Designing a minibinder against ribosomal protein uS15

The target is uS15, an RNA-binding protein of the small ribosomal subunit. The site is mostly helical, with a patch of hydrophobic side chains bordered by arginines and lysines, some of them on loops.

Target sequence: MSITAERKAEVIKTNAKKAGDTGSPEVQVAILSERIANLTEHFKTHSKDNHSRRGLLKLVSTRRSLLDYVKKKDEARYRALLEKHNIRR

The starting binder, 93 residues long: SADREEFYRLARLDVLHMKRARRAIKRLKTASPALRERLEERIQDLLIELADIDDEMKAKGWDFDEVADELFDREDEVLEEFGDTDDLDDLDQ

Co-folded model of the target and the binder:
């Protein structure tokens, strides 16, 4: 997936709920959103790459599943995540 | 059968939405800042719809990859059936 280790560490740091948090929904949604953006950028010049297409759609589906989980547990967190990452639904 | 018809209906929508998404992504290359914002929203909406279709197929035990080559080979027919109403040019107005 198209994310550097340095960028991933930065994304984790700015979205972690507490020190050492690498797995919370906030961190996971942020990493997924970064990967989605990078892979979408890839398609500007590689529009026929069906392998990457499947990967992109899997990331989108995974992010939505995480958001659905958060929504069932805490709607305020859910709405904050949508707003923070400009996710329309 | 009705299941097979529904499978093909979803698979054709997948091809349509992917074509629309590829057009929007390609258009980003030359987009003004205002158009870029609208295109990015359009792309997000299309990707979400595509992911919804893939999730529905998985829930029903259907595998898009079984028909992918066939449907992409006949992409022009799929677009014609839906009338290809992608209005990216209108976003530029």
């Amino acid at each position: 997936m198209s994310i550097t280790a340095e960028r991933k560490a930065e994304v984790i740091k700015t979205n972690a709920k507490k020190a050492g948090d690498t797995g919370s929904p906030e961190v996971q949604v942020a990493i997924l959103s970064e990967r989605i953006a990078n892979l979408t950028e890839h398609f500007k010049t590689h529009s026929k790459d069906n392998h990457s297409r499947r990967g992109l759609l899997k990331l989108v589906s995974t992010r939505r599943s995480l958001l659905d989980y958060v929504k069932k547990k805490d709607e305020a967190r859910y709405r904050a995540l949508l707003e923070k990452h400009n996710i329309r639904r | 059968s009705a299941d097979r018809e529904e499978f093909y209906r979803l698979a054709r929508l997948d091809v349509l939405h992917m074509k629309r998404a590829r057009r929007a992504i390609k258009r980003l290359k030359t987009a003004s800042p205002a158009l870029r914002e609208r295109l990015e929203e359009r792309i997000q909406d299309l990707l979400i719809e595509l992911a919804d279709i893939d999730d529905e197929m998985k829930a029903k035990g259907w595998d898009f990859d079984e028909v992918a080559d066939e449907l992409f080979d006949r992409e022009d027919e799929v677009l014609e059936e839906f009338g290809d109403t992608d209005d990216l040019d209108d976003l530029d107005q």

Every structure here is a model, and every effect on binding is calculated rather than measured.

At the start, binder helix 1 lies against target T40, F43, K44 and R53. Helix 2 runs past target L56, L57, V60 and R64 and meets the loop from N86 to R89, while helix 3 reaches target R53 and R54. Each round makes its substitutions in the binder, working from the best design so far.

Round 1 is I48->E + D65->W. Binder I48 rests against target R89, and D65 against target R54. What happens when an acid and a large aromatic ring take their places?

Prediction: The modelled interface deteriorates sharply, and the pair is dropped. No reliable binding arrangement emerges, so the contacts cannot tell us which substitution is responsible.

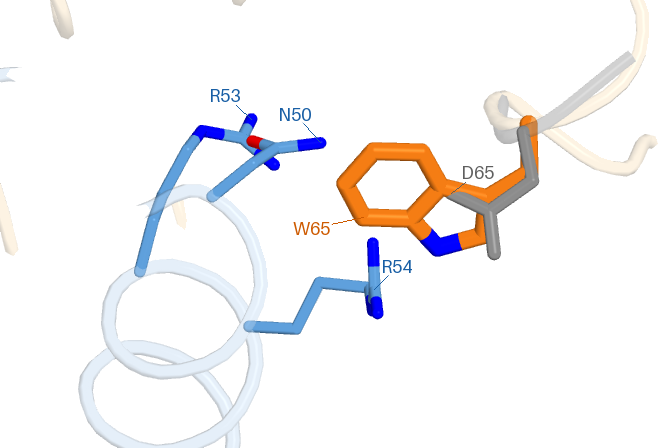
D65->W near target N50, R53 and R54, with the variant laid onto the earlier pose (old side chain gray, new one orange, target residues blue). In every panel, a dashed line is a polar contact in that particular model; the text follows the consensus of the predictions, so the two can differ.

Round 2 is E41->A. Binder E41, on helix 2, forms a salt bridge with target R88. How much does that charge pair matter?

Prediction: The substitution is predicted to be harmless, but it brings no gain and is not kept. A41 still touches R88, which suggests that a small nonpolar contact serves about as well.

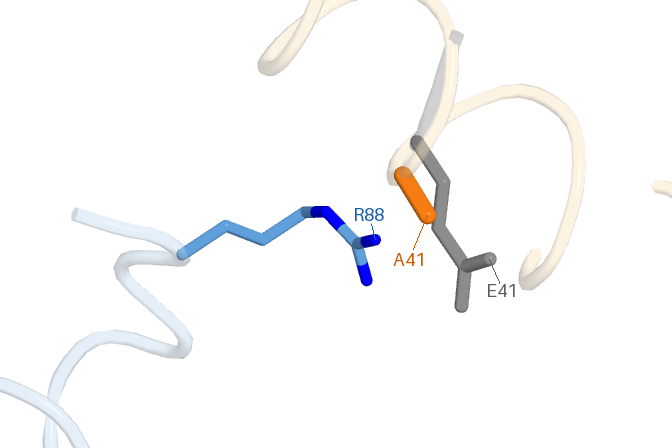
E41->A beside target R88.

Round 3 is D55->L. Binder D55, on helix 2, makes a hydrogen bond to target S61 and a salt bridge with R64. What comes of trading both for a hydrophobic side chain?

Prediction: The modelled interface improves greatly, and this becomes the best design so far. L55 lies against target R64 and S65. Arginine has a hydrocarbon stem, and leucine may cover it without the cost of stripping water from an acid. Elsewhere, binder R22 moves against target R53, while binder D14 and F64 lose touch with it.

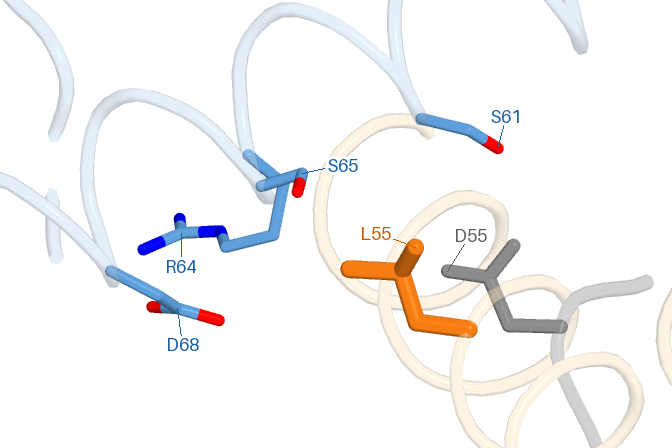
D55->L among target S61, R64, S65 and D68.

Round 4 is K58->R + E75->Q. Binder K58 grazes target S61, and E75, on helix 3, forms a salt bridge with target R53. What do two conservative substitutions do?

Prediction: They are expected to reduce affinity greatly, and neither is kept. Binder R58 still only grazes S61, but Q75 has no lasting contact with the target. The missing salt bridge is the likelier cause, although helix 1 also loses contacts.

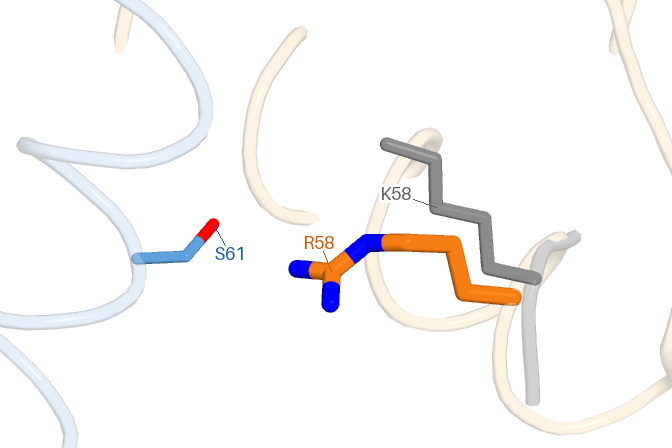
K58->R near target S61, with the old binder laid onto the new pose.

Round 5 is Q44->W + A68->E. Binder Q44 hydrogen-bonds to the backbone of target N86 and leans on R88, while A68 sits against target R54. How do a ring by the loop and an acid by the arginine fare?

Prediction: The pair is predicted to be very harmful and is discarded. The binder can no longer be placed with confidence. Losing the backbone hydrogen bond or crowding position 68 could each contribute.

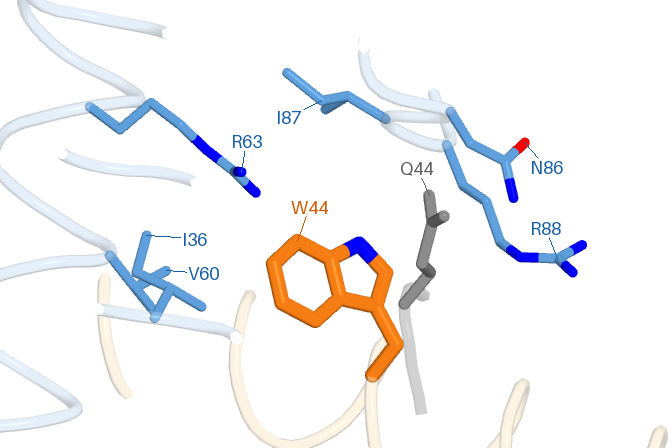
Q44->W with target I36, V60, R63 and N86 to R88.

Round 6 is E41->S + F72->V. Binder E41 now only brushes target R88, and F72 covers target N50 and R53. What follows from shrinking both?

Prediction: The modelled interface deteriorates severely, leaving no trustworthy complex, and the pair is dropped. Since alanine was tolerated at 41, suspicion falls on the loss of the F72 ring, though this round does not isolate it.

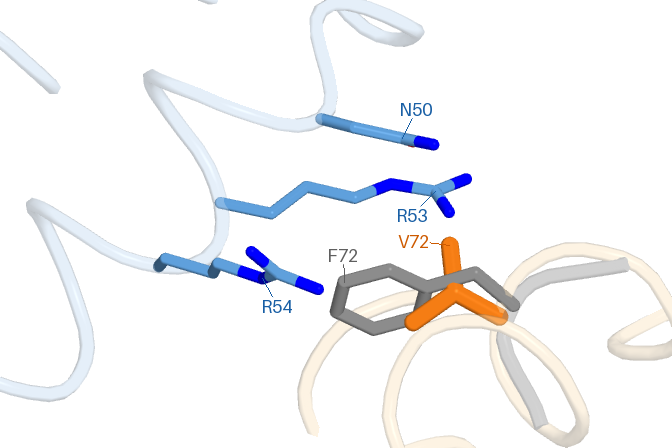
F72->V near target N50, R53 and R54, with the variant laid onto the earlier pose.

Round 7 is A51->M. Binder A51, on helix 2, faces target V60 and R64 and touches both. What does a longer hydrophobic side chain do here?

Prediction: It is predicted to diminish binding drastically, so alanine stays. There is no dependable complex to inspect, but the helices probably approach too closely here to admit methionine.

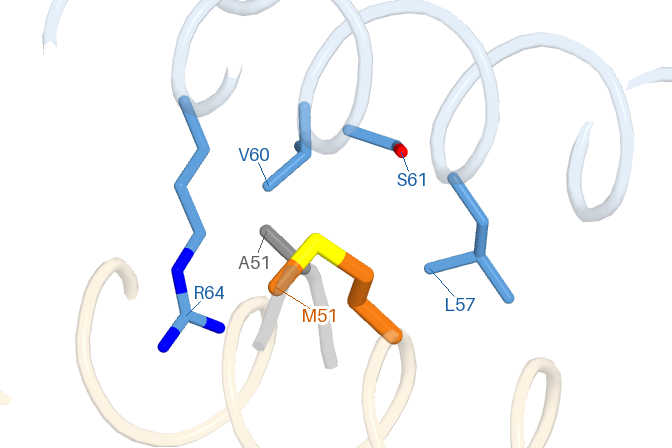
A51->M among target L57, V60, S61 and R64.

Round 8 is A68->L. Binder A68, on helix 3, sets its methyl group against target R54. How does this position respond to leucine?

Prediction: Leucine is expected to reduce affinity substantially and is not kept. L68 merely skims target R53 and L57. Binder D69 takes over from E75 as the salt-bridge partner of R53, and binder F64 leaves L57, suggesting that the added bulk shifts helix 3.

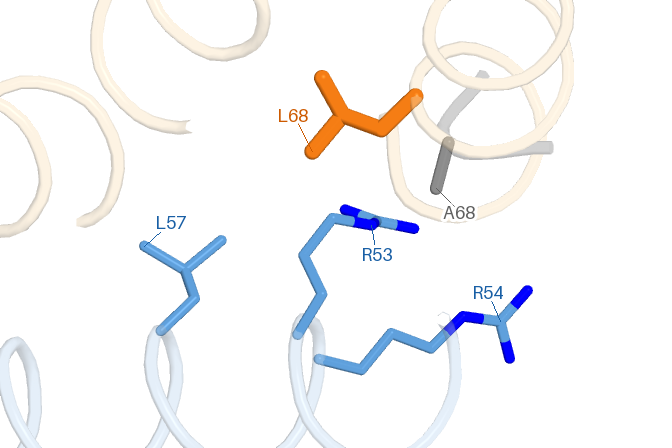
A68->L near target R53, R54 and L57.

Round 9 is D54->L + E75->Y. Binder D54 touches target L57 and hydrogen-bonds to S61, while E75 pairs with target R53. What if both acids become larger, uncharged residues?

Prediction: The modelled interface deteriorates greatly, and both are set aside. L54 still touches L57 and S61, without the hydrogen bond, while Y75 finds no stable partner and binder R22 loses contacts. As in rounds 4 and 8, the E75 salt bridge is gone, making it a plausible common cause.

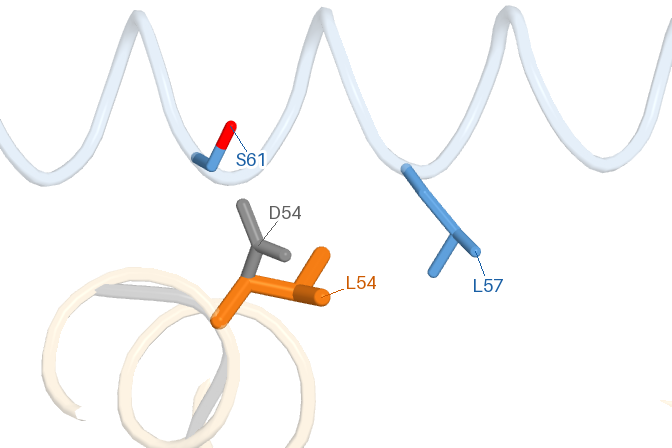
D54->L beside target L57 and S61.

Round 10 is E41->W + Q44->E. Binder E41 lies at the fringe of target R88, and Q44 contacts both R88 and the backbone of N86. How does the target loop receive a tryptophan and a relocated acid?

Prediction: The combination is predicted to be highly harmful, yields no credible complex and is dropped. Glutamate cannot donate a hydrogen bond as glutamine can, which may matter, but so may the bulk at 41.

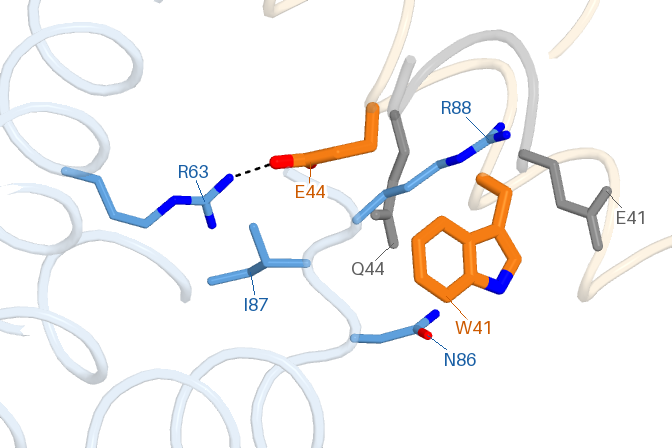
E41->W + Q44->E near target R63, N86, I87 and R88.

Round 11 is R22->L + E41->A. Binder R22, on helix 1, touches target F43, hydrogen-bonds to the backbone of S47 and lies against the similarly charged R53. Binder E41 brushes target R88. What is the effect of making both nonpolar?

Prediction: The pair is expected to enhance affinity and gives the new best design so far. L22 keeps the contacts with F43 and R53, and A41 settles against R88. Binder M18 and L50 also gain contact with target L56 and L57, respectively. Relief of the repulsion at 22 is a reasonable explanation, since E41->A alone was neutral, though in an earlier design.

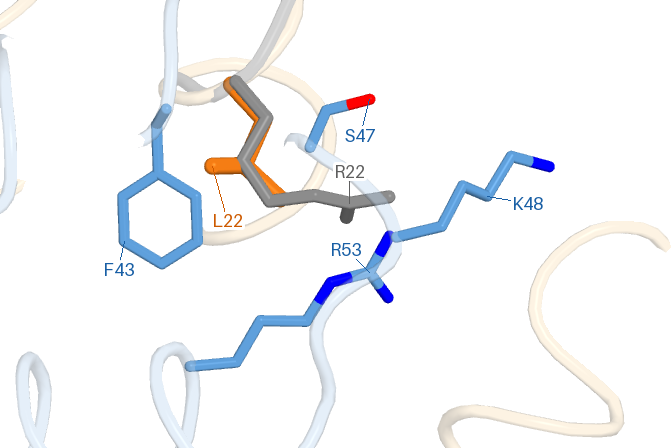
R22->L among target F43, S47, K48 and R53.

Round 12 is L22->V + L47->Y. Binder L22 meets target F43 and R53, and L47 meets target L56 and V60. What happens when one shrinks and the other grows?

Prediction: The modelled interface holds about level, and both leucines stay. V22 touches target F43 and S47, while Y47 adds a contact with I36 and a hydrogen bond to T40. Losses elsewhere, including the salt bridge from binder E49 to target R89, may offset these gains.

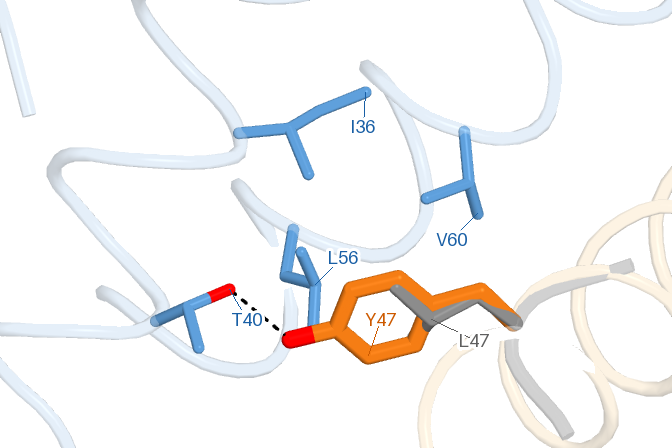
L47->Y among target I36, T40, L56 and V60.

Round 13 is F72->Y. The ring of binder F72 lies over target N50 and R53. Does adding a hydroxyl matter?

Prediction: Tyrosine is predicted to be harmless, with no advantage, and is not adopted. Y72 keeps both contacts and also reaches target R54, consistent with the ring itself doing the useful work.

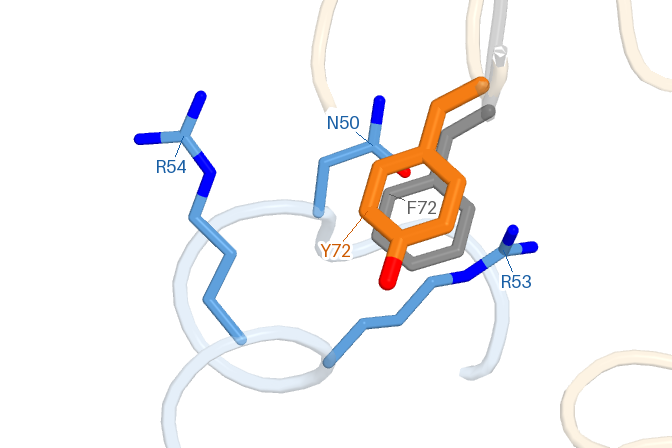
F72->Y beside target N50, R53 and R54.

Round 14 is A51->L + F64->I. Binder A51 abuts target V60 and R64, and F64 touches target L57. How does this redistribution of hydrophobic bulk fare?

Prediction: It is predicted to diminish binding strongly and is discarded. L51 touches V60 and S61 but leaves R64, I64 has no steady partner, and binder L47 comes away from V60. Crowding at 51 would agree with round 7, although losing the F64 ring may add to the damage.

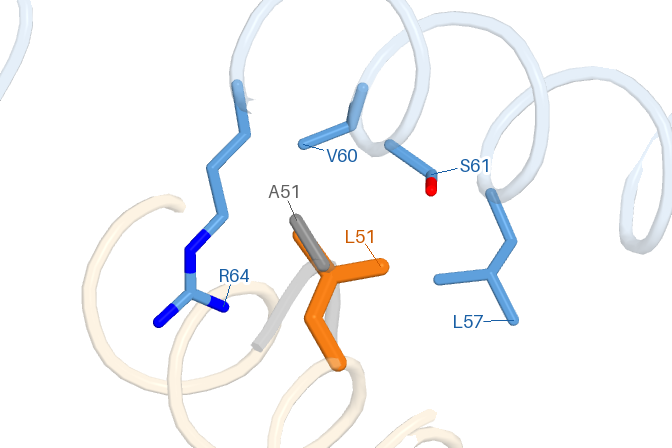
A51->L among target L57, V60, S61 and R64.

Round 15 is A41->V + A51->F. Binder A41 contacts target R88, and A51 contacts target V60 and R64. What if both alanines are enlarged?

Prediction: The modelled interface deteriorates steeply, and the alanines remain. No convincing bound arrangement is found. Phenylalanine at 51 is the likelier culprit given the other substitutions there, but valine is not cleared.

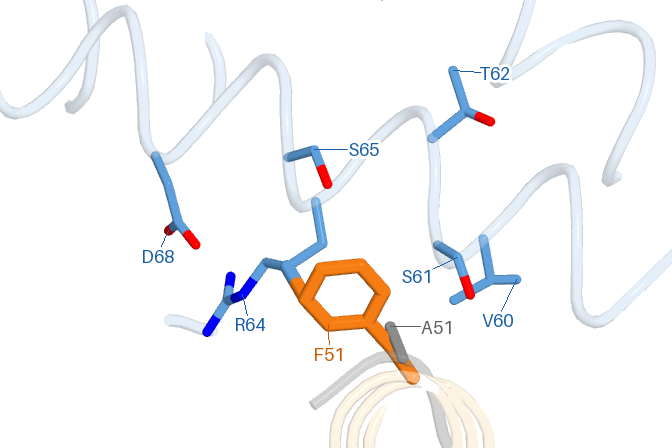
A51->F with target V60, S61, R64, S65 and D68.

Round 16 is K19->V + D54->H. Binder K19, on helix 1, sits near the positive charges of target K48 and R53. Binder D54 touches target L57 and hydrogen-bonds to S61. What comes of replacing a base and an acid together?

Prediction: The pair is predicted to be helpful and is carried forward in the best design so far. V19 makes no persistent target contact, H54 lies against L57 and S61 without the hydrogen bond, and binder M18 now reaches L57. Less repulsion at 19, a better fit at 54, or both could account for the gain.

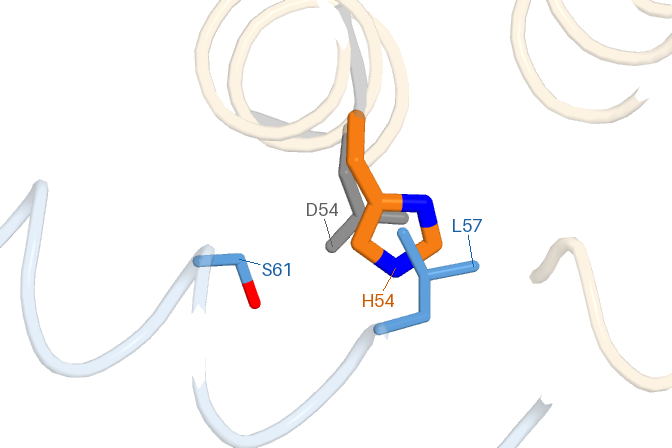
D54->H beside target L57 and S61.

Round 17 is D65->S. Binder D65, on helix 3, makes glancing contact with target R54 and K58. What does removing its charge do?

Prediction: Affinity is expected to stay about the same, and aspartate is retained. S65 has no regular contact with the target, so this acid probably contributes little.

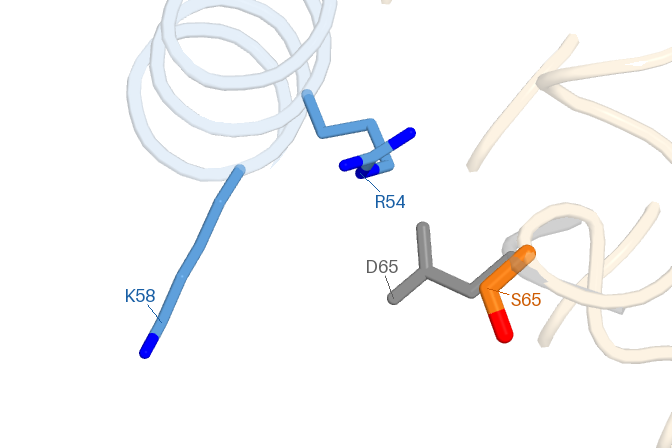
D65->S near target R54 and K58.

Round 18 is L50->H + L55->M. Binder L50 rests on target L57, and L55 on target S61, R64 and S65. How do a polar ring and a more flexible chain compare with the leucines?

Prediction: They are expected to reduce affinity greatly and are not kept. H50 still touches L57, and M55 keeps R64 and S65 but loses S61. Histidine may suit this hydrophobic spot poorly, but the modest contact changes do not explain so large a drop.

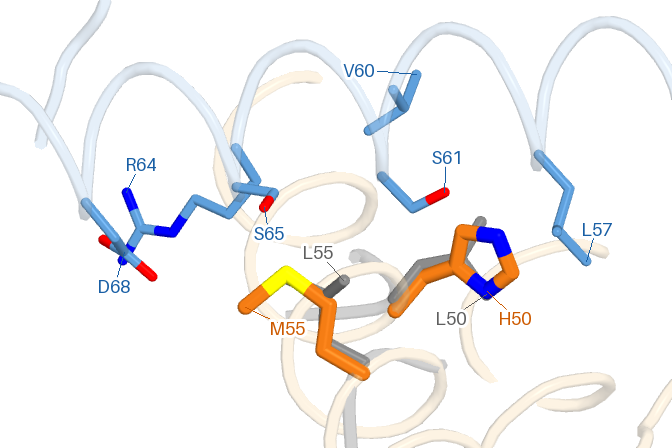
L50->H + L55->M near target L57, V60, S61, R64 and S65.

The best design overall is that of round 16, which carries K19->V + R22->L + E41->A + D54->H + D55->L. Its complex is modelled with confidence, and it is predicted to bind far better than the start.

Final sequence: SADREEFYRLARLDVLHMVRALRAIKRLKTASPALRERLEARIQDLLIELADIHLEMKAKGWDFDEVADELFDREDEVLEEFGDTDDLDDLDQ

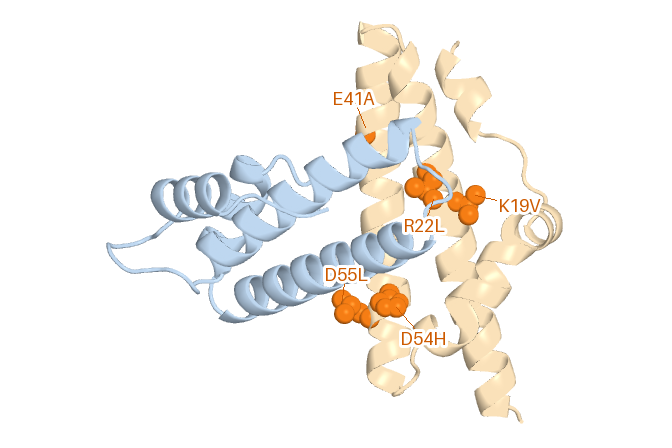
The final complex, with the target pale blue, the binder pale orange and the side chains that differ from the start as orange spheres.

What, then, does uS15 want from a binder? The predictions favor a hydrophobic center, with binder M18, L22 and I25 covering target F43, R53, L56 and L57, and binder L47, L50, A51 and L55 following the target helix from L57 to S65. Leucine in place of aspartate at 55 gives the clearest single gain. Position 51 favors alanine, as does 68 against target R54, and even a lone enlargement at either is predicted to be very harmful.

Around that center, the predictions favor binder Q44 for hydrogen bonds to the target loop's backbone, an aromatic ring at 72 and an acid at 75 facing target R53, though the evidence comes mostly from paired substitutions. Binder D45 and D69 also form salt bridges with target arginines but are untested. There appears to be some freedom at binder 41 (alanine or glutamate), 47 (leucine or tyrosine) and 65 (aspartate or serine), and histidine is accommodated at 54. The things to avoid, by these predictions, are bulk at 51 and 68, loss of the E75 salt bridge and, probably, positive charge at 19 and 22 next to target K48 and R53.